# Fitting a nanobody to a CopG family protein

A binder that covers oily side chains must also accommodate the polar groups around them, which give up water as the interface closes. This site posed that problem on a ribbon-helix-helix protein of the CopG family from Chloroflexota, where helical phenylalanines and leucines lay among asparagines and charged residues.

Target sequence (possibly one domain of the protein): MKTTTITKSIRLSPDESQELARLSEHHAQSESALMKKWIQDGIRKEKLELALQAYQQRKVDLRTGAIMAGVSFNQFIQEVEAHNIVILDDQGFLERLAMLADAFQNERLRAAVQKMMAAEQSA

Starting nanobody: QVQLVETGGGSVQAGDSLTLSCAASERIDSFLLIGWYRQVPGKEREPVAALITFLDDLNYADSVEGRFTISRDNAKNTMYLRMSSLKPEDTAVYYCAADRGTSRSKELDYWGQGTQVTVSS

Here is the predicted structure of the unmutated complex.
């Protein structure tokens, strides 16, 4: 009663149905389990792409982008960096962080800023 | 437009505690950095405490380490500076500040108007 599932129906061509059956046997998983896995993977990938685009367009901050993507804050920053999206379209933010790292004598923050700046130059 | 409003300043005696509040017109969790600065007349503003939100990295000036605590309440869109064991040298105008990474300036993006804290011997 507290667990609700909703059935969605799709039509497959004969070729698509045959391939699904073959892959079901190959992976030793039911056809429905495979389809559900592929839908879940597709949703996960799409959520990340939408979040990265929203961040790049300055519509969301990093924390909201991570929530949107369904990943941790650190994972989202790593994805932003891996997609060569400037965490700062505004170069001034990295300079302001560097100044704060110096003012507080924070080596961990200084290292993180240097890594972000190196990723910018490699792009 | 983001507005930051400080409250909680006042006059206290050495050894007392005081908590400053900074209400934001937008979500506190939308900023990459939040912090508190202070300024004594005739001197430059100096950083007191800062939180780098996406690293969860807390920072305090050496002169306030162990006495001051920065915190936030996302539900109330408010950041705080709890100051304990106050000393006369903590007398200053205190500013809250925040950064969203949208300016090319060397200054943080957003600043409050400041609130006076005076600590008497």
């Amino acid at each position: 009663m507290k667990t609700t599932t909703i059935t969605k129906s799709i039509r497959l061509s004969p070729d698509e149905s045959q391939e699904l059956a073959r892959l079901s046997e190959h992976h030793a998983q039911s056809e429905s389990a495979l389809m559900k896995k592929w839908i879940q993977d597709g949703i996960r990938k799409e959520k990340l792409e939408l979040a990265l685009q929203a961040y790049q367009q300055r519509k969301v901050d990093l924390r909201t982008g991570a929530i949107m993507a369904g990943v941790s804050f650190n994972q989202f920053i790593q994805e932003v960096e891996a997609h060569n999206i400037v965490i700062l379209d505004d170069q001034g933010f990295l300079e302001r962080l560097a100044m704060l790292a110096d003012a507080f004598q924070n080596e961990r923050l200084r290292a993180a800023v240097q890594k972000m700046m190196a990723a910018e130059q490699s792009a | 437009q983001v507005q930051l409003v400080e409250t909680g300043g006042g006059s206290v005696q050495a050894g007392d505690s005081l908590t400053l509040s900074c209400a934001a017109s937008e979500r506190i969790d939308s900023f990459l950095l939040i912090g508190w600065y202070r300024q004594v007349p005739g001197k430059e503003r100096e950083p007191v405490a800062a939180l780098i939100t996406f690293l969860d990295d807390l920072n305090y000036a050496d002169s306030v380490e162990g006495r001051f605590t920065i915190s936030r309440d996302n539900a109330k869109n408010t950041m705080y500076l709890r100051m304990s064991s106050l000393k006369p040298e903590d007398t200053a105008v205190y500013y809250c500040a925040a950064d969203r990474g949208t300016s090319r300036s060397k200054e943080l993006d957003y600043w409050g108007q400041g609130t006076q804290v005076t600590v008497s011997s």

Numbering runs sequentially along each chain, without an antibody scheme. All structures and binding changes were computed, and none was measured in the lab.

Initially, the nanobody's CDR1 and CDR2 loops lay against target F93, L97 and L100, its framework touched target F104, and its CDR3 loop met target R96. Every swap below was in the nanobody.

## L32W, D57S and K106Y

The L32W/D57S/K106Y mutant's affinity was estimated to be higher than the starting design's. In CDR1, L32 had packed only against target F93, whereas tryptophan's broad rings also reached F73, N74, L97 and L100. In CDR2, S57 gave up aspartate's bonds to target N106 and R108. In CDR3, Y106 settled against target R96, which lysine had only grazed, and the pose shifted. The added packing plausibly outweighed the lost polar bonds, though no swap was isolated. All three were carried forward.

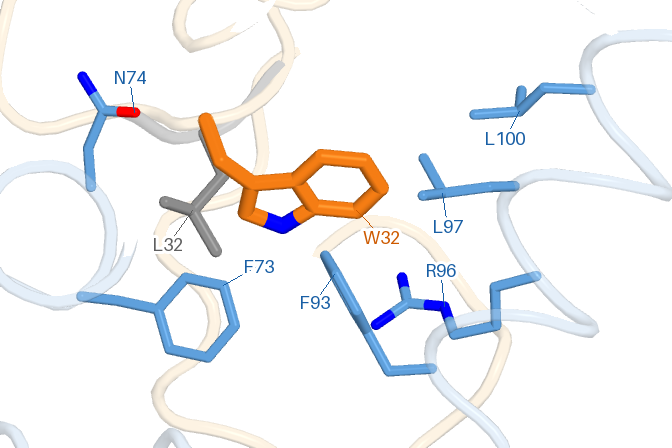
L32W beside target F73, F93, L97 and L100, with the old side chain gray, the new one orange and target residues blue. Only one of the repeated predictions is pictured each time, with dashes for its possible hydrogen bonds; some don't hold up in repeat predictions, and the text doesn't count them.

## S30M and I52F

Following S30M and I52F, the nanobody was predicted to bind far less tightly than the best design so far. S30 in CDR1 had only brushed the target, while I52 in CDR2 had nestled against target L97 and L109. A rigid ring may have crowded those leucines, but the mutant could not be placed reliably. Both swaps were dropped.

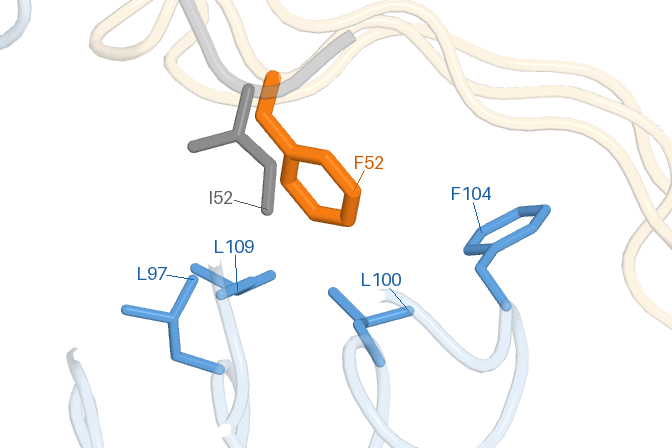
I52F near target L97, L100, F104 and L109.

## D29G and L55I

Comparing D29G/L55I with the best design so far, predicted binding strongly favored the existing design. D29's backbone had hydrogen-bonded to target N74, and L55 had rested on target M116. Glycine might have loosened CDR1, or isoleucine's earlier branch might have fitted poorly. No dependable pose emerged, and neither swap was kept.

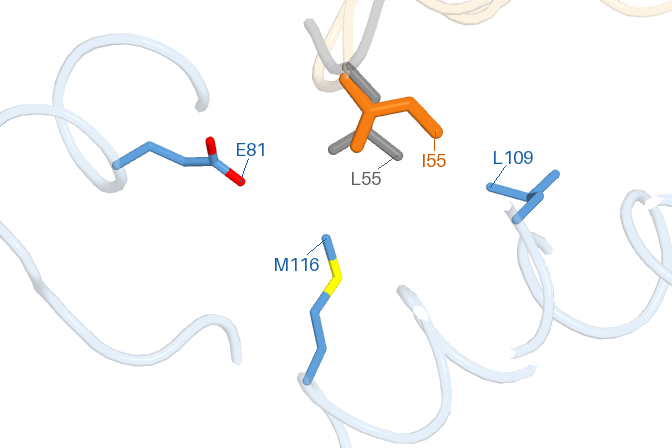
L55I, laid onto the earlier pose, near target E81, L109 and M116.

## L55Y and R104S

For this nanobody, L55Y with R104S greatly hindered predicted binding. Tyrosine put a larger, more polar group at the contact with target M116. Serine removed CDR3's salt bridge to target D61, along with an arginine that had packed against the like-charged target R63. The pose was too uncertain to separate these effects, and both swaps were discarded.

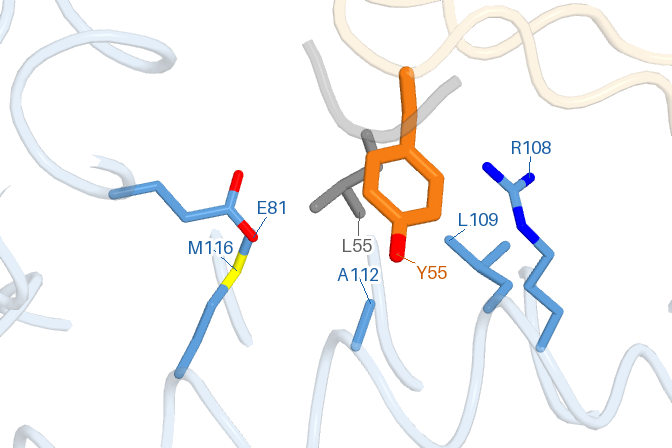
L55Y near target E81, L109, A112 and M116.

## F54K, N59Y and S103G

Against the target, the F54K/N59Y/S103G mutant performed far worse in prediction than the best design so far. F54 had packed among target I77, Q78, F93, L97 and M116, a mostly oily setting likely to disfavor lysine's charge. However, N59 had also contacted target F104 and N106, and S103's backbone had bonded to target R63. With no reliable pose, the cause stayed open, and the mutant was set aside.

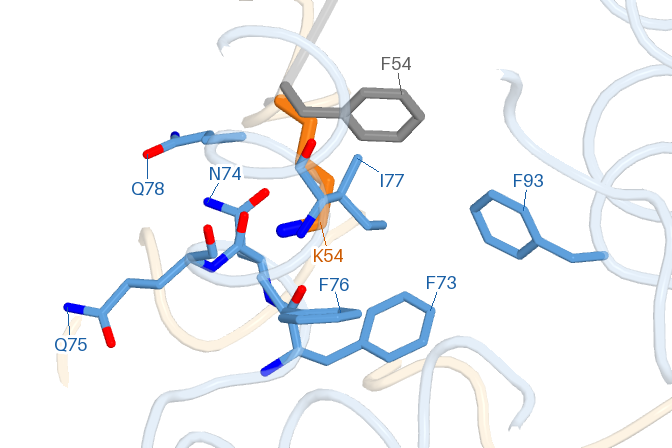
F54K, laid onto the earlier pose, near target I77, Q78 and F93.

## D99F

The D99F mutant's affinity was estimated to be lower than that of the best design so far. This CDR3 aspartate had formed a salt bridge with target R96, which phenylalanine hardly reached. The pose shifted, and W32 left target F73 and N74, suggesting that the charge pair had helped position the nanobody. D99 was retained.

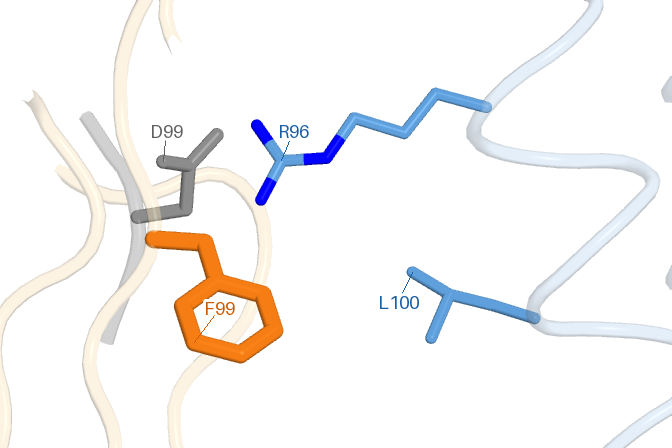
D99F near target R96 and L100, with the old binder laid onto the new pose.

## W32Y

Following W32Y, the nanobody was expected to bind less tightly than the best design so far. Tyrosine kept target F73 and F93, added L62 and I77, and hydrogen-bonded to D89, but lost N74, L97 and L100. Aromatic character alone was apparently insufficient, perhaps because a single ring could not span the same patch. W32 stayed.

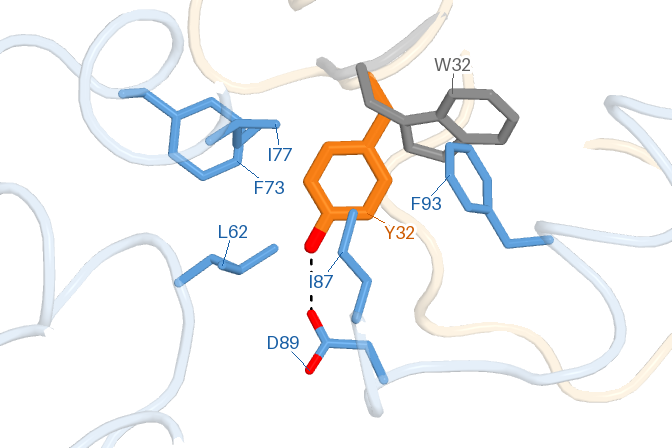
W32Y near target F73, I77, D89 and F93, with the old binder laid onto the new pose.

## S57N, N59L and R100L

Between S57N/N59L/R100L and the best design so far, predicted binding was about tied. The nanobody's positions 57 and 100 touched the target only lightly before and after. L59 lost the hydrogen bond to target N106 but packed against F104, N106 and L109, possibly an even trade of polar bonding for hydrophobic contact. The swaps were not adopted.

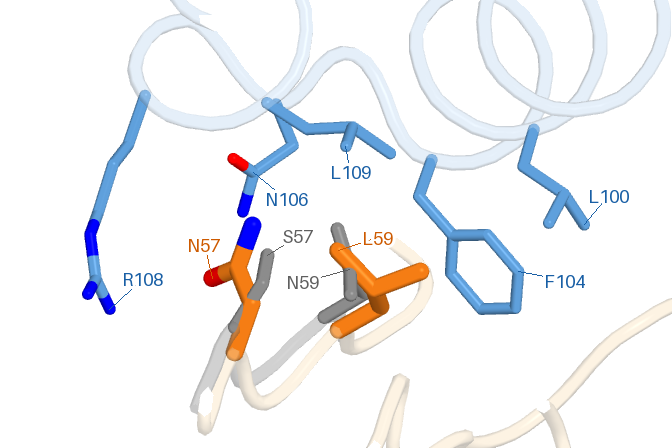
N59L and S57N near target F104, N106 and L109.

## L58S

L58S hindered this nanobody's predicted binding and was rejected. L58, in CDR2, had only skimmed target N106, so its contacts did not explain the loss. The mutant had no trustworthy pose, and any role for leucine in supporting the loop remained a guess.

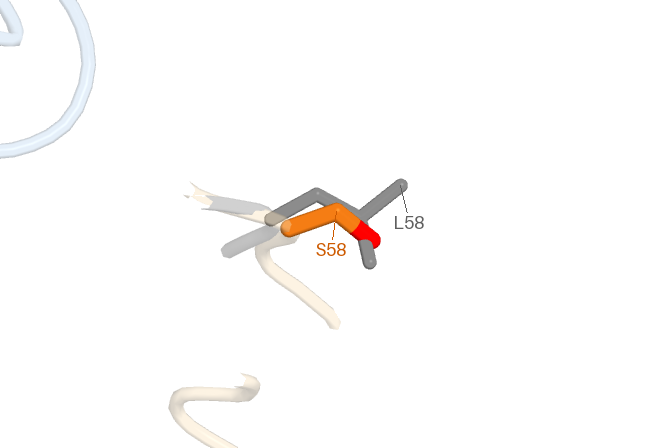
L58S, with no target residue close enough to be drawn.

## T53I and L108I

The T53I/L108I mutant performed better in prediction than the best design so far. In CDR2, isoleucine replaced threonine's hydrogen bond to target N74 with packing, while the backbones of nanobody F31 and F54 gained bonds to N74. The asparagine thus kept polar partners, which may have made the oily neighbor acceptable. Nanobody R104 lost its salt bridge to target D61, and position 108 in CDR3 still only grazed target R96. Both swaps were carried forward.

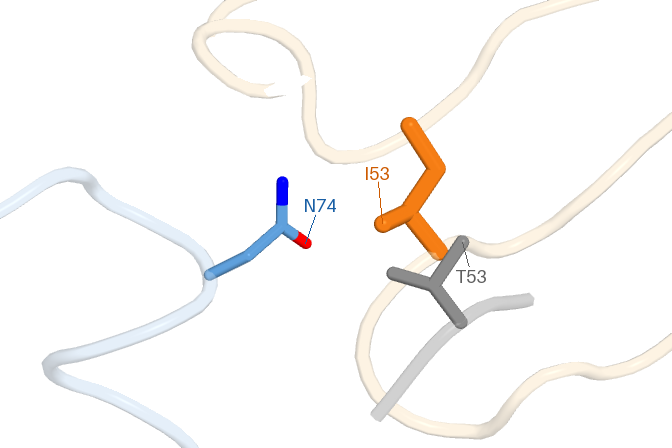
T53I beside target N74.

## W32L and I53T

The W32L/I53T mutant's affinity was estimated to be far lower than that of the best design so far. Leucine kept target F93 and gained V86 but lost F73, L97 and L100, and T53 found no stable partner. The pose shifted, and CDR1's backbone bonds to target N74 disappeared, suggesting that the two larger residues had helped seat the loops. Neither reversion was kept.

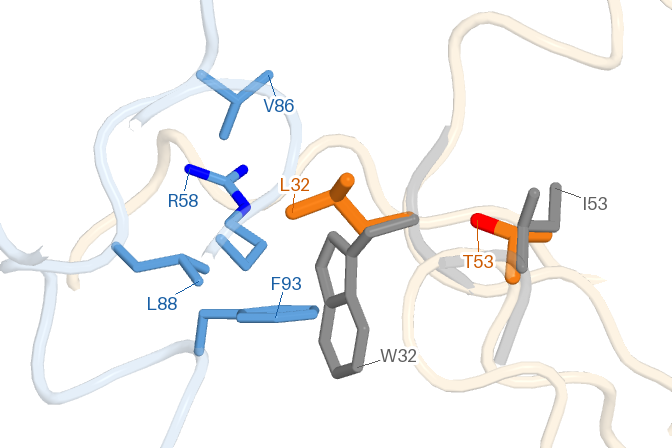
W32L and I53T near target V86, L88 and F93, with the old binder laid onto the new pose.

## W32L, Y106K and I108L

Following W32L, Y106K and I108L, the nanobody was predicted to bind far less tightly than the best design so far. L32 reached only target L88 and F93. Y106 had hydrogen-bonded to target E95 and packed against E95, R96 and M99, whereas lysine kept only M99. Position 108 remained peripheral. Losing both aromatic surfaces was the likely cost, and the mutant was dropped.

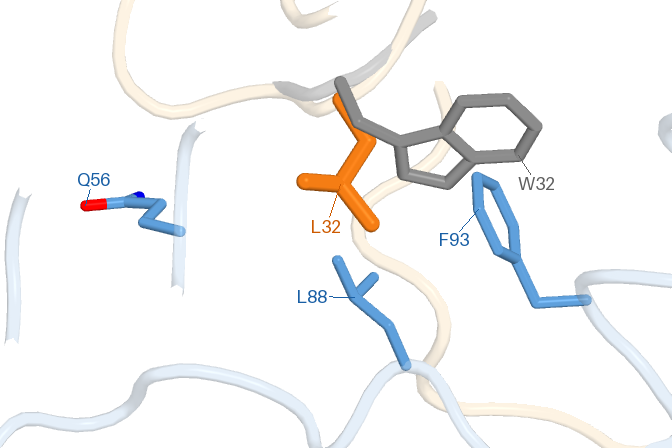
W32L near target Q56, L88 and F93, with the old binder laid onto the new pose.

## W32L and T102W

For W32L/T102W versus the best design so far, the predicted advantage lay heavily with the existing design. The swaps removed CDR1's broad hydrophobic contact and put a bulky ring in CDR3, where T102 had packed against target R63. No convincing pose resulted, so T102W could not be judged separately. Both swaps were abandoned.

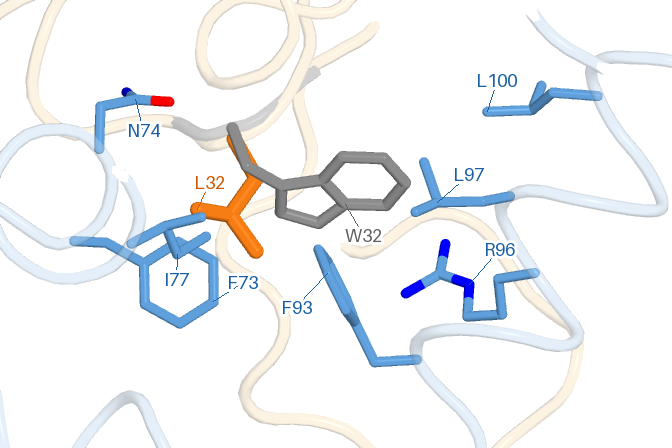
W32L, laid onto the earlier pose, near target F73, F93, L97 and L100.

## S30N and R104K

Together, S30N and R104K helped predicted binding. S30 had only brushed target F73, whereas the longer asparagine packed against target S72, a suitably polar neighbor. K104 preserved arginine's charge and its packing on target Q91, and W32 gained contact with target R96. A closer fit around CDR1 may have contributed, and both swaps were carried forward.

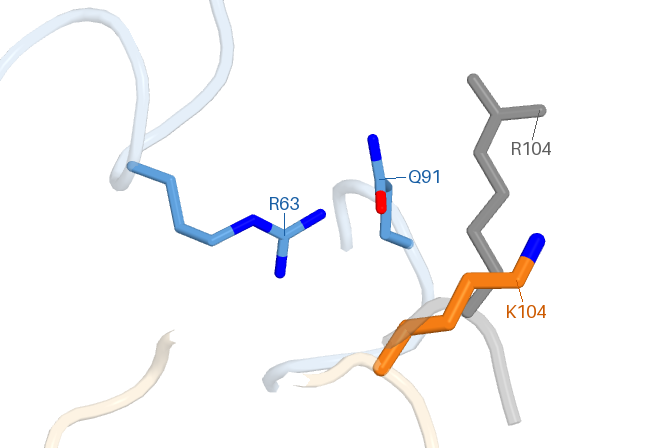
R104K near target R63 and Q91.

## N59S and G101R

The N59S/G101R mutant performed far worse in prediction than the best design so far. The shorter serine lost the packing on target F104 and the hydrogen bond to target N106. In CDR3, R101 brought positive charge close to target R96, and Y106 lost its packing there. Lost contact and repulsion could both have mattered, and neither swap was kept.

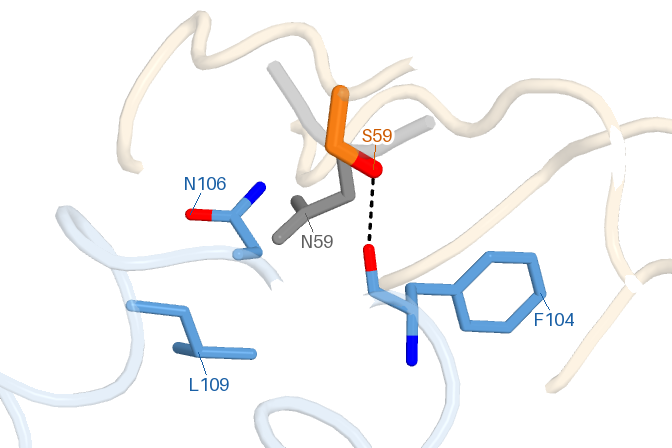
N59S near target F104, N106 and L109.

## S105N

The S105N mutant's affinity was estimated to be higher than that of the best design so far. Serine had grazed target R96, and asparagine made only light contact with R63, Q91 and R96. Nearby, however, the backbones of nanobody G101 and S103 gained hydrogen bonds to target R63, and Y106 packed against it. The benefit was probably indirect, through the shape of CDR3. The swap was kept.

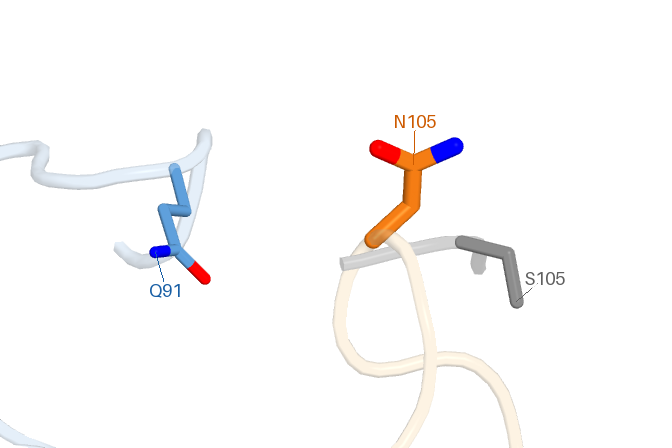
S105N near target Q91.

## The resulting design

The best design overall carried S30N, L32W, T53I, D57S, R104K, S105N, K106Y and L108I. It had a confidently modelled interface and far better predicted binding than the starting nanobody.

Final nanobody: QVQLVETGGGSVQAGDSLTLSCAASERIDNFWLIGWYRQVPGKEREPVAALIIFLDSLNYADSVEGRFTISRDNAKNTMYLRMSSLKPEDTAVYYCAADRGTSKNYEIDYWGQGTQVTVSS

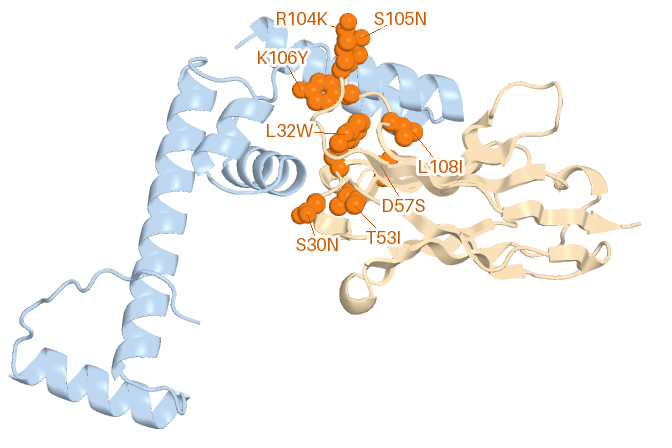
The final complex, with the target pale blue, the binder pale orange and side chains changed from the start as orange spheres.

## What this target wants

The predictions favored a broad aromatic side chain at nanobody position 32, with tryptophan spanning target F73, F93, L97 and L100. Hydrophobic I52, F54 and L55 extended that coverage to target L109, I77 and M116, and I53 packed against target N74. Nanobody Y106 supplied another aromatic surface against target R63, F73, F93 and R96.

At the polar rim, the favored design offered backbone hydrogen bonds to target N74 and R63, with asparagine at nanobody position 105 apparently aiding the latter. Position 59 seemed to need enough side chain to reach target F104, from asparagine or perhaps leucine.

Single swaps argued against tyrosine at 32, phenylalanine in place of D99, and serine in place of L58. Less certainly, because other swaps came with them, the predictions discouraged leucine at 32, larger rings at 52 or 55, lysine at 54, and added positive charge beside target R96.